# Side-chain replacements in a nanobody against a tail assembly chaperone

Target, tail assembly chaperone: MAAKNATPYVHIVEIEGVEKKINLKPFGSVPSGVIRRNRKNPEEGMWEIFEWGAVSEADLAVFDELPLTEVEDLFTAWQEAGQVTVGE

Starting nanobody binder, numbered sequentially along the chain: QVQLQESGGGLVQPGGSLRLSCAASGTNRVLLDLGWYRQAPGKERELVASIALGIFTEYAESVEGRFTISRDNVKNTLYLQMNSLKPEDTAMYYCRDNLRGSWGQGTQVTVSS

A model of the two together, with the target as the first chain:
């Protein structure tokens, strides 16, 4: 089956007064292998989610400039846009 | 700034259960990497369980199969469900924001006959 949410999630951030974009694959499309491989390594699993989600290396380059609060905002918005709730 | 507050500790008999809660305040963000730690008297603080993105979990071998970490993103609350408690689980339990290194104040769990 083709991806149900083929349109990337576009996150807009401001870095030092400049608006930049981060294009991420839809959160609901996260492969089960990312979850399974990292079952006992939460930190690596977390970063692999973002590495998988980035559409291009340019998106990761912008991501790498984000402070933690912006990464948290990104994840919150990305997860909400995909309407995926995990952990509960 | 983010503040963490634990609750749900208490006195329980061996074999009993408790559920600990850690409320995160000062943010409506989904905190990325959270954990439960414990410290028994005279011992170093040790990891009990951690959860990243609400997805990836890790447990100390001594609690695996008995404890379950989970998170409610809507309530911004981290949980530790503790089943089949043993006297060696007696400790002060702390919630931690693993990326920032921030700790809660702790909640005491005492497992005693």
């Amino acid at each position: 089956m083709a991806a149900k949410n083929a349109t990337p999630y576009v996150h807009i951030v401001e870095i030092e007064g400049v608006e930049k974009k981060i294009n991420l694959k839809p959160f609901g499309s996260v492969p089960s292998g990312v979850i399974r491989r990292n079952r006992k390594n939460p930190e690596e699993g977390m970063w692999e989610i973002f590495e998988w989600g980035a559409v291009s290396e340019a998106d990761l380059a912008v991501f790498d400039e984000l402070p933690l609060t912006e990464v948290e905002d990104l994840f919150t918005a990305w997860q909400e846009a995909g309407q995926v709730t995990v952990g509960e | 700034q983010v503040q963490l507050q634990e609750s749900g500790g208490g006195l329980v008999q061996p074999g009993g259960s408790l559920r600990l809660s850690c409320a995160a305040s000062g943010t409506n963000r989904v905190l990325l990497d959270l954990g439960w730690y414990r410290q028994a008297p005279g011992k170093e603080r040790e990891l009990v369980a951690s959860i990243a993105l609400g997805i990836f979990t890790e447990y100390a071998e001594s609690v695996e199969g008995r404890f379950t970490i989970s998170r409610d993103n809507v309530k911004n609350t981290l949980y530790l469900q503790m089943n089949s408690l043993k006297p060696e689980d007696t400790a002060m339990y702390y919630c931690r924001d693993n990326l920032r290194g921030s700790w809660g104040q702790g909640t005491q769990v005492t497992v005693s006959s």

All structures and binding outcomes described here are computed, not measured.

## Step 1: R29L

When R29L is applied to the starting design, our first reference, contact with the target is predicted to weaken sharply. Binder R29, in CDR1, forms a salt bridge with target D73, hydrogen-bonds to the T69 backbone and lies against T69, E72 and D73. Leucine can make neither polar interaction with this acidic patch, which may be why the variant has no reliable pose. R29 stays.

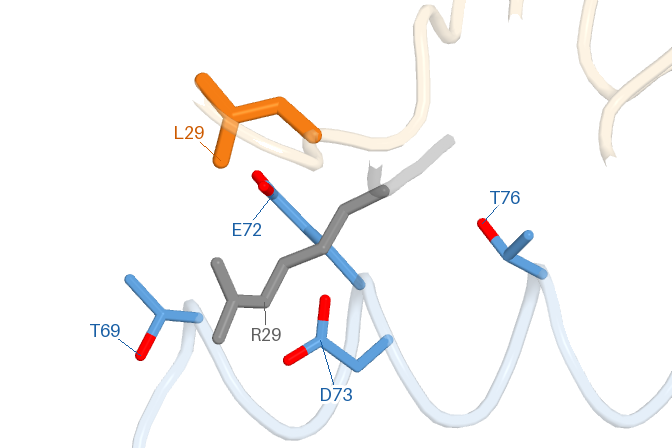
R29L near target T69, E72, D73 and T76, with the old side chain gray, the new one orange and target residues blue. Only one of the repeated predictions is pictured each time, with dashes for its possible hydrogen bonds; some don't hold up in repeat predictions, and the text doesn't count them.

## Step 2: L32D

According to the prediction, the L32D variant binds far worse than the reference. Binder L32, in CDR1, nestles against target M46, V71, E72 and F75, whereas the aspartate variant cannot be placed with confidence. Burying a carboxylate among nonpolar side chains, next to the acidic E72, is probably costly. L32 is retained.

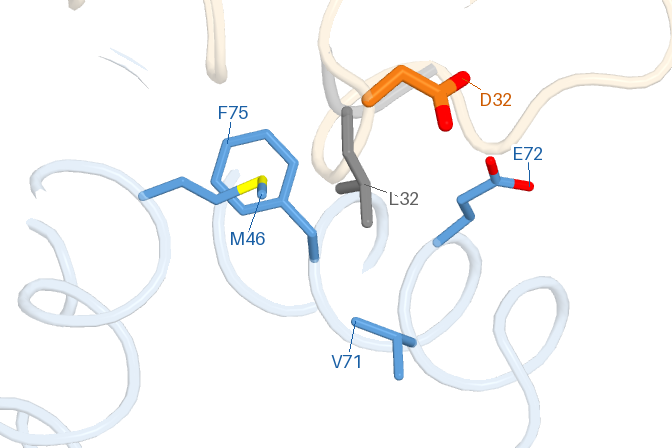
L32D laid onto the earlier design's pose, with target M46, V71, E72 and F75.

## Step 3: F56L

As far as predicted binding goes, F56L is beneficial. Binder F56, in CDR2, touches target V34, I35, N38, P42, G45, M46 and I49, and leucine keeps all but V34 and N38. Elsewhere, binder L53 gains target F50, while binder D33 comes close to the like-charged target E43. Leucine evidently suits this largely nonpolar surface, but the contacts do not clearly explain the gain. The variant becomes the reference.

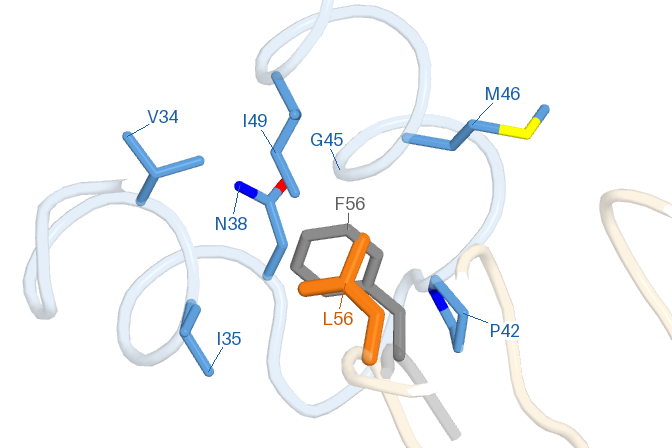
F56L with target V34, I35, N38, P42, G45, M46 and I49.

## Step 4: R29Y

If the binder undergoes R29Y, its complex is expected to form much less readily. No dependable pose emerges to replace the one in which arginine engages target T69 and D73. Tyrosine can donate a hydrogen bond but, like leucine, is uncharged, suggesting that the positive charge matters here. The reference is unchanged.

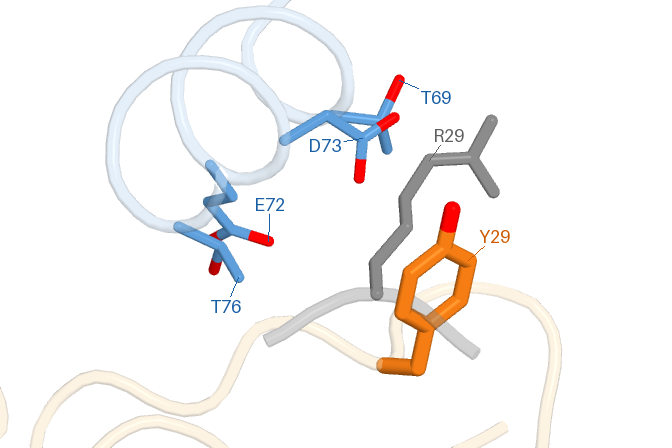
R29Y with target T69, E72, D73 and T76.

## Step 5: L53R

In our computational screen, L53R is predicted to weaken binding greatly. Binder L53, in CDR2, rests on a hydrophobic patch formed by target M46, I49, F50 and F75. With arginine, the binder's placement becomes uncertain, plausibly because these residues offer no partner for a charged group. L53 stays.

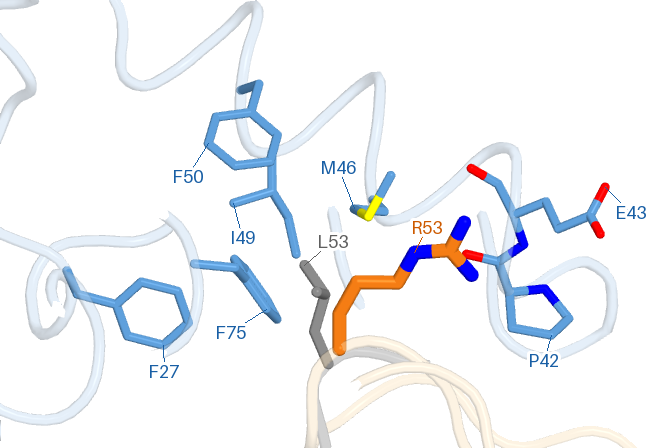
L53R with target F27, P42, E43, M46, I49, F50 and F75.

## Step 6: L99I

With L99I applied, the modelled association should weaken markedly. Binder L99, in CDR3, contacts target E43, M46 and L68, but the isoleucine variant finds no convincing pose. The two side chains are equal in size and similarly hydrophobic, so the likely difficulty is shape: isoleucine branches closer to the backbone. The replacement is discarded.

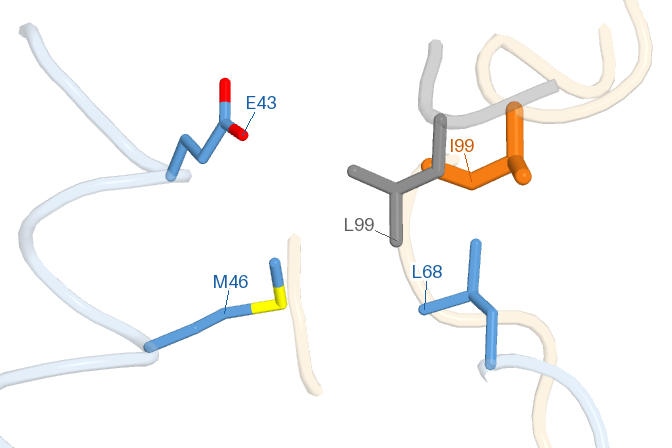
L99I with target E43, M46 and L68.

## Step 7: T57A

The prediction has the T57A variant binding far worse than the reference. Binder T57, in CDR2, only grazes target R39 and P42, yet alanine leaves the complex without a trustworthy pose. Such marginal contacts do not explain the loss, though threonine may help hold the loop in shape. T57 is retained.

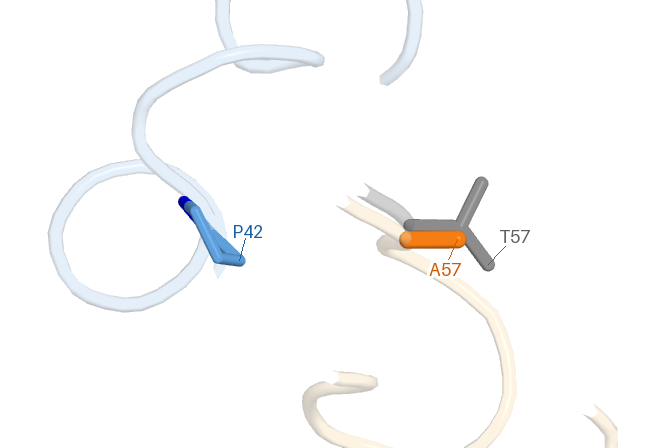
T57A beside target P42.

## Step 8: L53Q

For computed binding, L53Q is strongly detrimental. Leucine's contacts with target M46, I49, F50 and F75 give way to an unresolved binding mode. Glutamine is polar but neutral, so this patch appears to disfavor polar groups even without a charge. The reference stands.

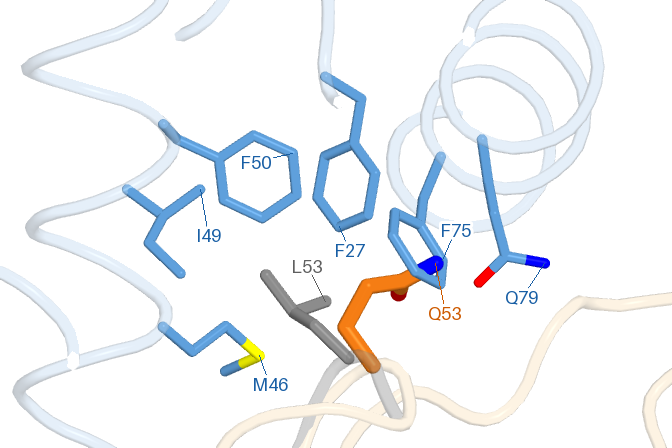
L53Q laid onto the earlier design's pose, with target F27, M46, I49, F50, F75 and Q79.

## Step 9: D33Y

Once the binder carries D33Y, the complex is predicted to form more readily. Binder D33, in CDR1, sits near the negative charge of target E43, whereas tyrosine lies against both P42 and E43. The gain plausibly combines relief of that repulsion with new packing by the ring.

Nearby, binder A52 gains target M46, and the binder L53 backbone hydrogen-bonds to target Q79. Binder V30 loses target F75 and its backbone hydrogen bond to T76, and binder L32 loses target V71. The new reference carries F56L and D33Y.

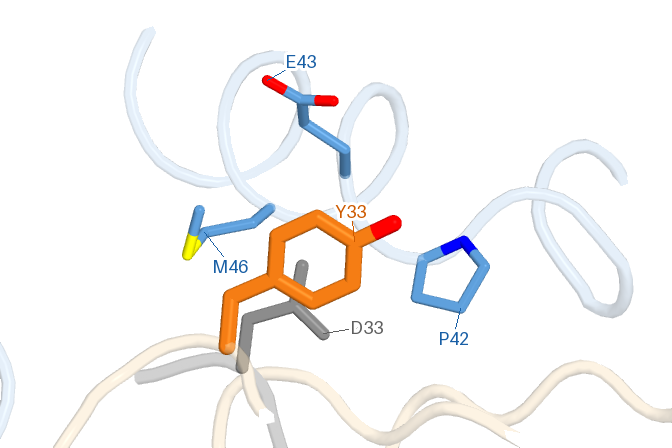
D33Y with target P42, E43 and M46.

## Step 10: A52S

Our calculations predict that A52S weakens binding substantially. The methyl group of binder A52, in CDR2, fits against target P42 and M46, while the serine variant has no well-defined pose. A hydroxyl may be poorly accommodated between these nonpolar residues. A52 stays.

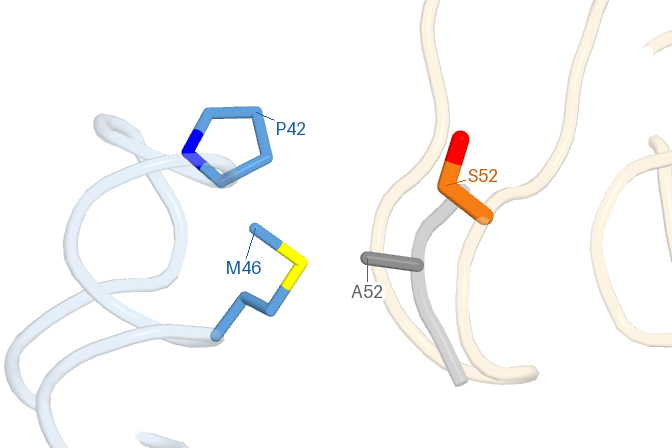
A52S with target P42 and M46.

## Step 11: A52M

When A52M is applied, predicted binding falls steeply. Methionine keeps alanine's contacts with target P42 and M46 and adds E43, and binder V30 gains target T76. However, binder R29 loses packing against target D73, binder E58 against target K40, and binder L99 against target M46. The longer side chain may push other parts of the interface out of place. It is not carried forward.

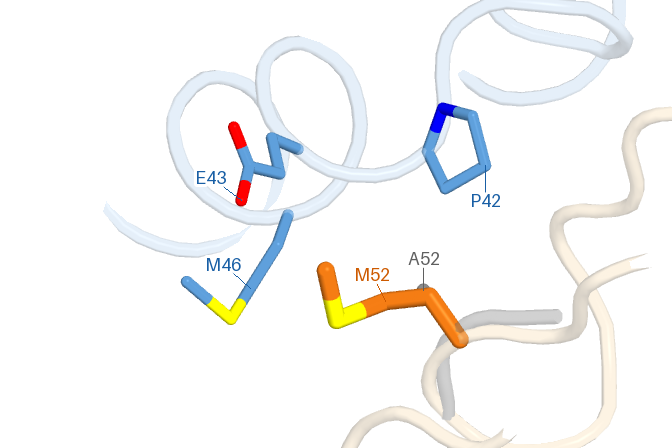
A52M with target P42, E43 and M46.

## Step 12: L56F

According to the prediction, the L56F variant binds better than the reference. Binder L56 now touches target I35, P42, G45 and M46, and the restored phenylalanine adds N38 and I49. Binder L32, Y33 and L53 gain target V71, M46 and I49, respectively. Binder A52 loses target M46, binder I55 loses target F27, and the hydrogen bond to target Q79 disappears.

Leucine is favored in step 3, alongside binder D33, so the preference at position 56 seems to depend on context. With Y33 present, the larger ring may fill the site better. The variant becomes the reference and differs from the start only by D33Y.

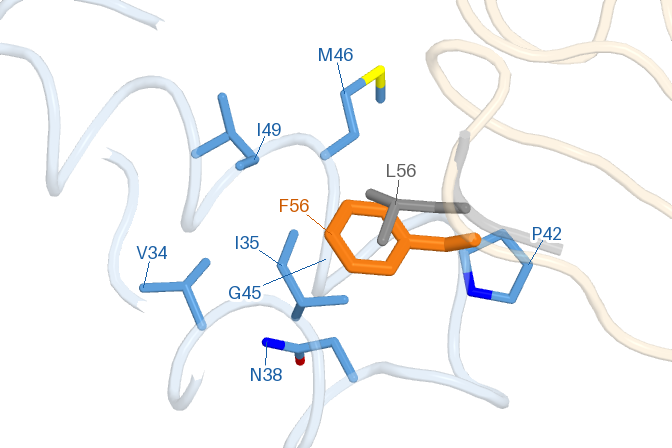
L56F with target V34, I35, N38, P42, G45, M46 and I49.

## Step 13: A52S

On this reference, A52S is highly detrimental to predicted binding. Serine keeps alanine's contact with target P42, but binder R29 loses its hydrogen bond to target T69 and its packing on T69 and E72. Binder L32 gains a backbone hydrogen bond to target E72, binder Y33 also reaches E72, and binder V30 meets target T76. The added hydroxyl may shift the binder unfavorably, although the local contacts do not show how. A52 is retained.

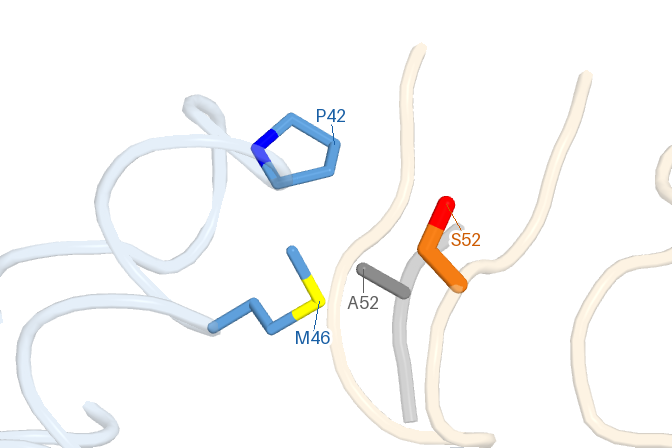
A52S with target P42 and M46.

## Step 14: L53R

If this reference undergoes L53R, the modelled complex forms far less readily. Leucine covers target M46, I49 and F75. Arginine keeps only F75 of these and hydrogen-bonds to target T76 and the E72 backbone, while binder T57 gains a backbone-to-backbone hydrogen bond with target R39. The new bonds apparently do not repay the lost hydrophobic packing. L53 stays.

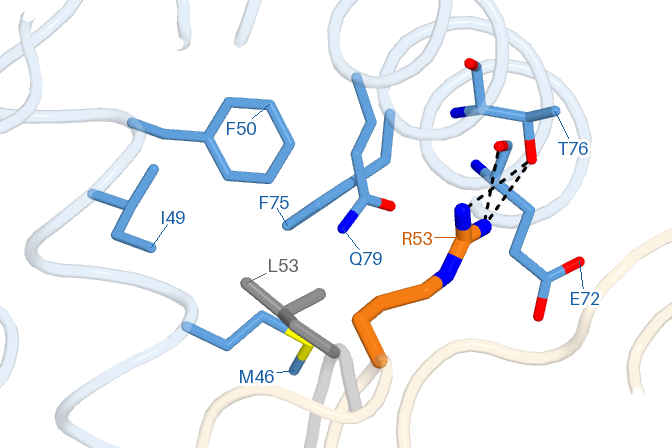
L53R with target M46, I49, F50, E72, F75, T76 and Q79.

## Step 15: S50Y

In the screen, S50Y is predicted to weaken binding severely. Binder S50, in CDR2, just brushes target P42, and the tyrosine variant cannot be positioned reliably. There may be too little room here for an aromatic ring. The reference is unchanged.

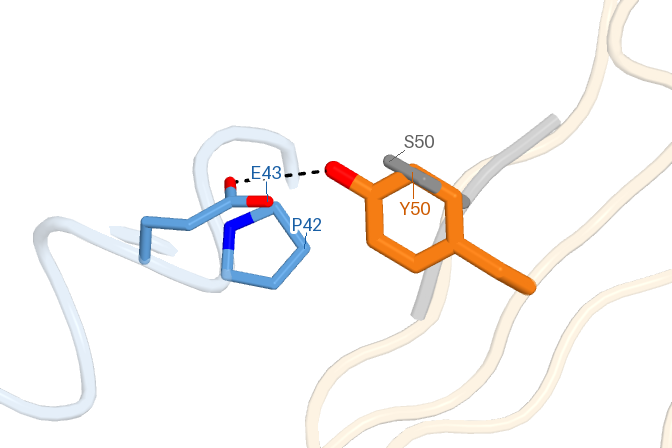
S50Y with target P42 and E43.

## Step 16: R100G

Applying R100G should, by prediction, greatly weaken the association. Binder R100, in CDR3, forms a salt bridge with target E72 and leans on L68, whereas glycine makes no consistent target contact. Binder L32 also loses target V71, though binder V30 gains target T76 and binder I55 gains target F27. The missing charge pair is a likely cause, and glycine may also loosen the loop. R100 is retained.

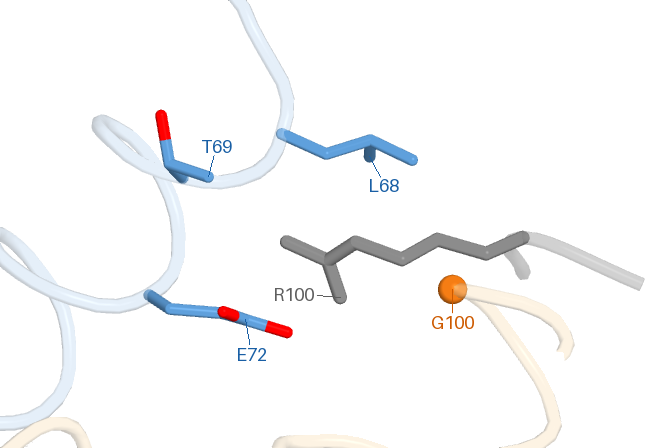
R100G with target L68, T69 and E72.

## Step 17: L53F

The L53F variant is computed to bind far worse than the reference. Phenylalanine keeps leucine's contacts with target M46, I49 and F75 and adds F50, while binder R29 loses packing against target D73. These changes hardly explain so large a drop. Together with the arginine and glutamine results, the outcome suggests that the site needs leucine's size and shape as well as its hydrophobicity. L53 stays.

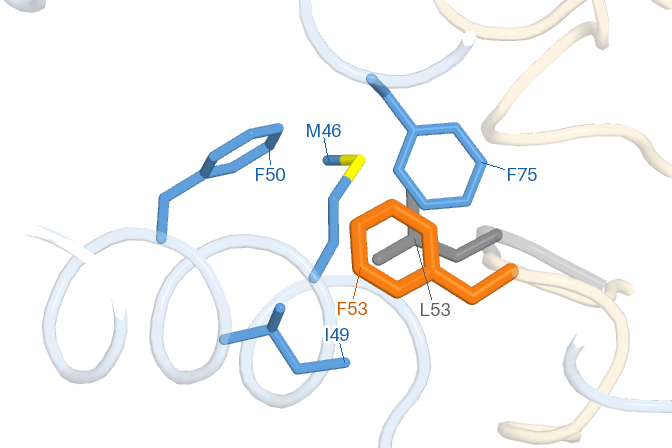
L53F with target M46, I49, F50 and F75.

## Step 18: L99I

As far as predicted binding goes, L99I is strongly detrimental on this reference. Leucine spans target M46 and L68, but isoleucine reaches only L68. Binder Y33 also loses target M46, while binder V30 gains target T76. Consistent with step 6, branching near the backbone seems to spoil the fit, here around M46. L99 is retained.

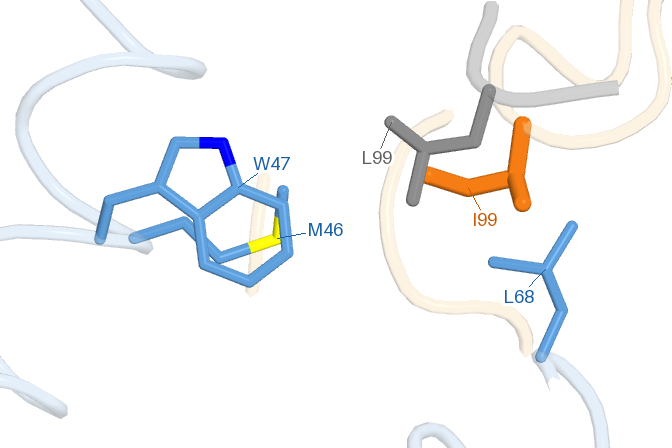
L99I with target M46, W47 and L68.

## The resulting design

The best design overall is the reference from step 12, whose only net replacement is D33Y. It is predicted to bind far better than the starting design, and its interface is modelled with confidence.

Final binder: QVQLQESGGGLVQPGGSLRLSCAASGTNRVLLYLGWYRQAPGKERELVASIALGIFTEYAESVEGRFTISRDNVKNTLYLQMNSLKPEDTAMYYCRDNLRGSWGQGTQVTVSS

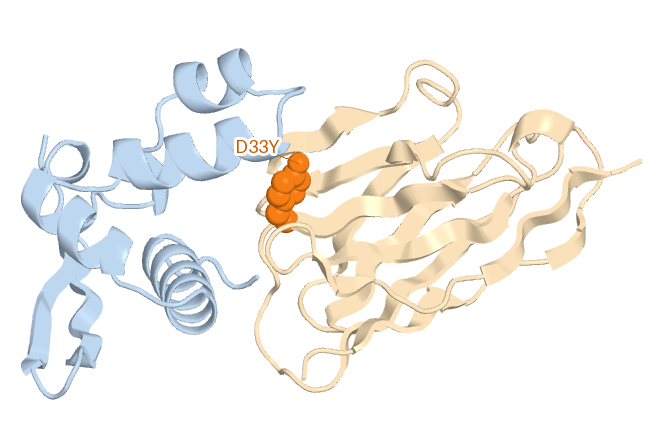
The whole final complex, with the target pale blue, the binder pale orange and the side chain that differs from the start shown as orange spheres.

## What the predictions favor against this target

The predictions favor close hydrophobic packing on a mostly helical surface around target M46. Binder L32, Y33, L53, F56 and L99 all touch this residue. Leucine is preferred over every alternative tried at binder positions 32, 53 and 99. Tyrosine at 33 covers target P42 and E43, and in its presence phenylalanine is preferred to leucine at 56. Binder I55 and E58, both untested, add contacts with target I35 and P42, respectively.

Beside this core, the target's acidic residues favor arginines: binder R29 pairs with target D73, and binder R100 with target E72. Near target P42, the models prefer the binder's small A52 and S50, along with T57, whose role is unclear.

The changes to avoid are removal of either arginine, acidic side chains at binder positions 32 and 33, polar ones at 52 and 53, added bulk at 50, 52 and 53, and isoleucine at 99. Extra contacts or hydrogen bonds at a replaced residue do not by themselves improve predicted binding, and their value seems to depend on the rest of the interface staying in place.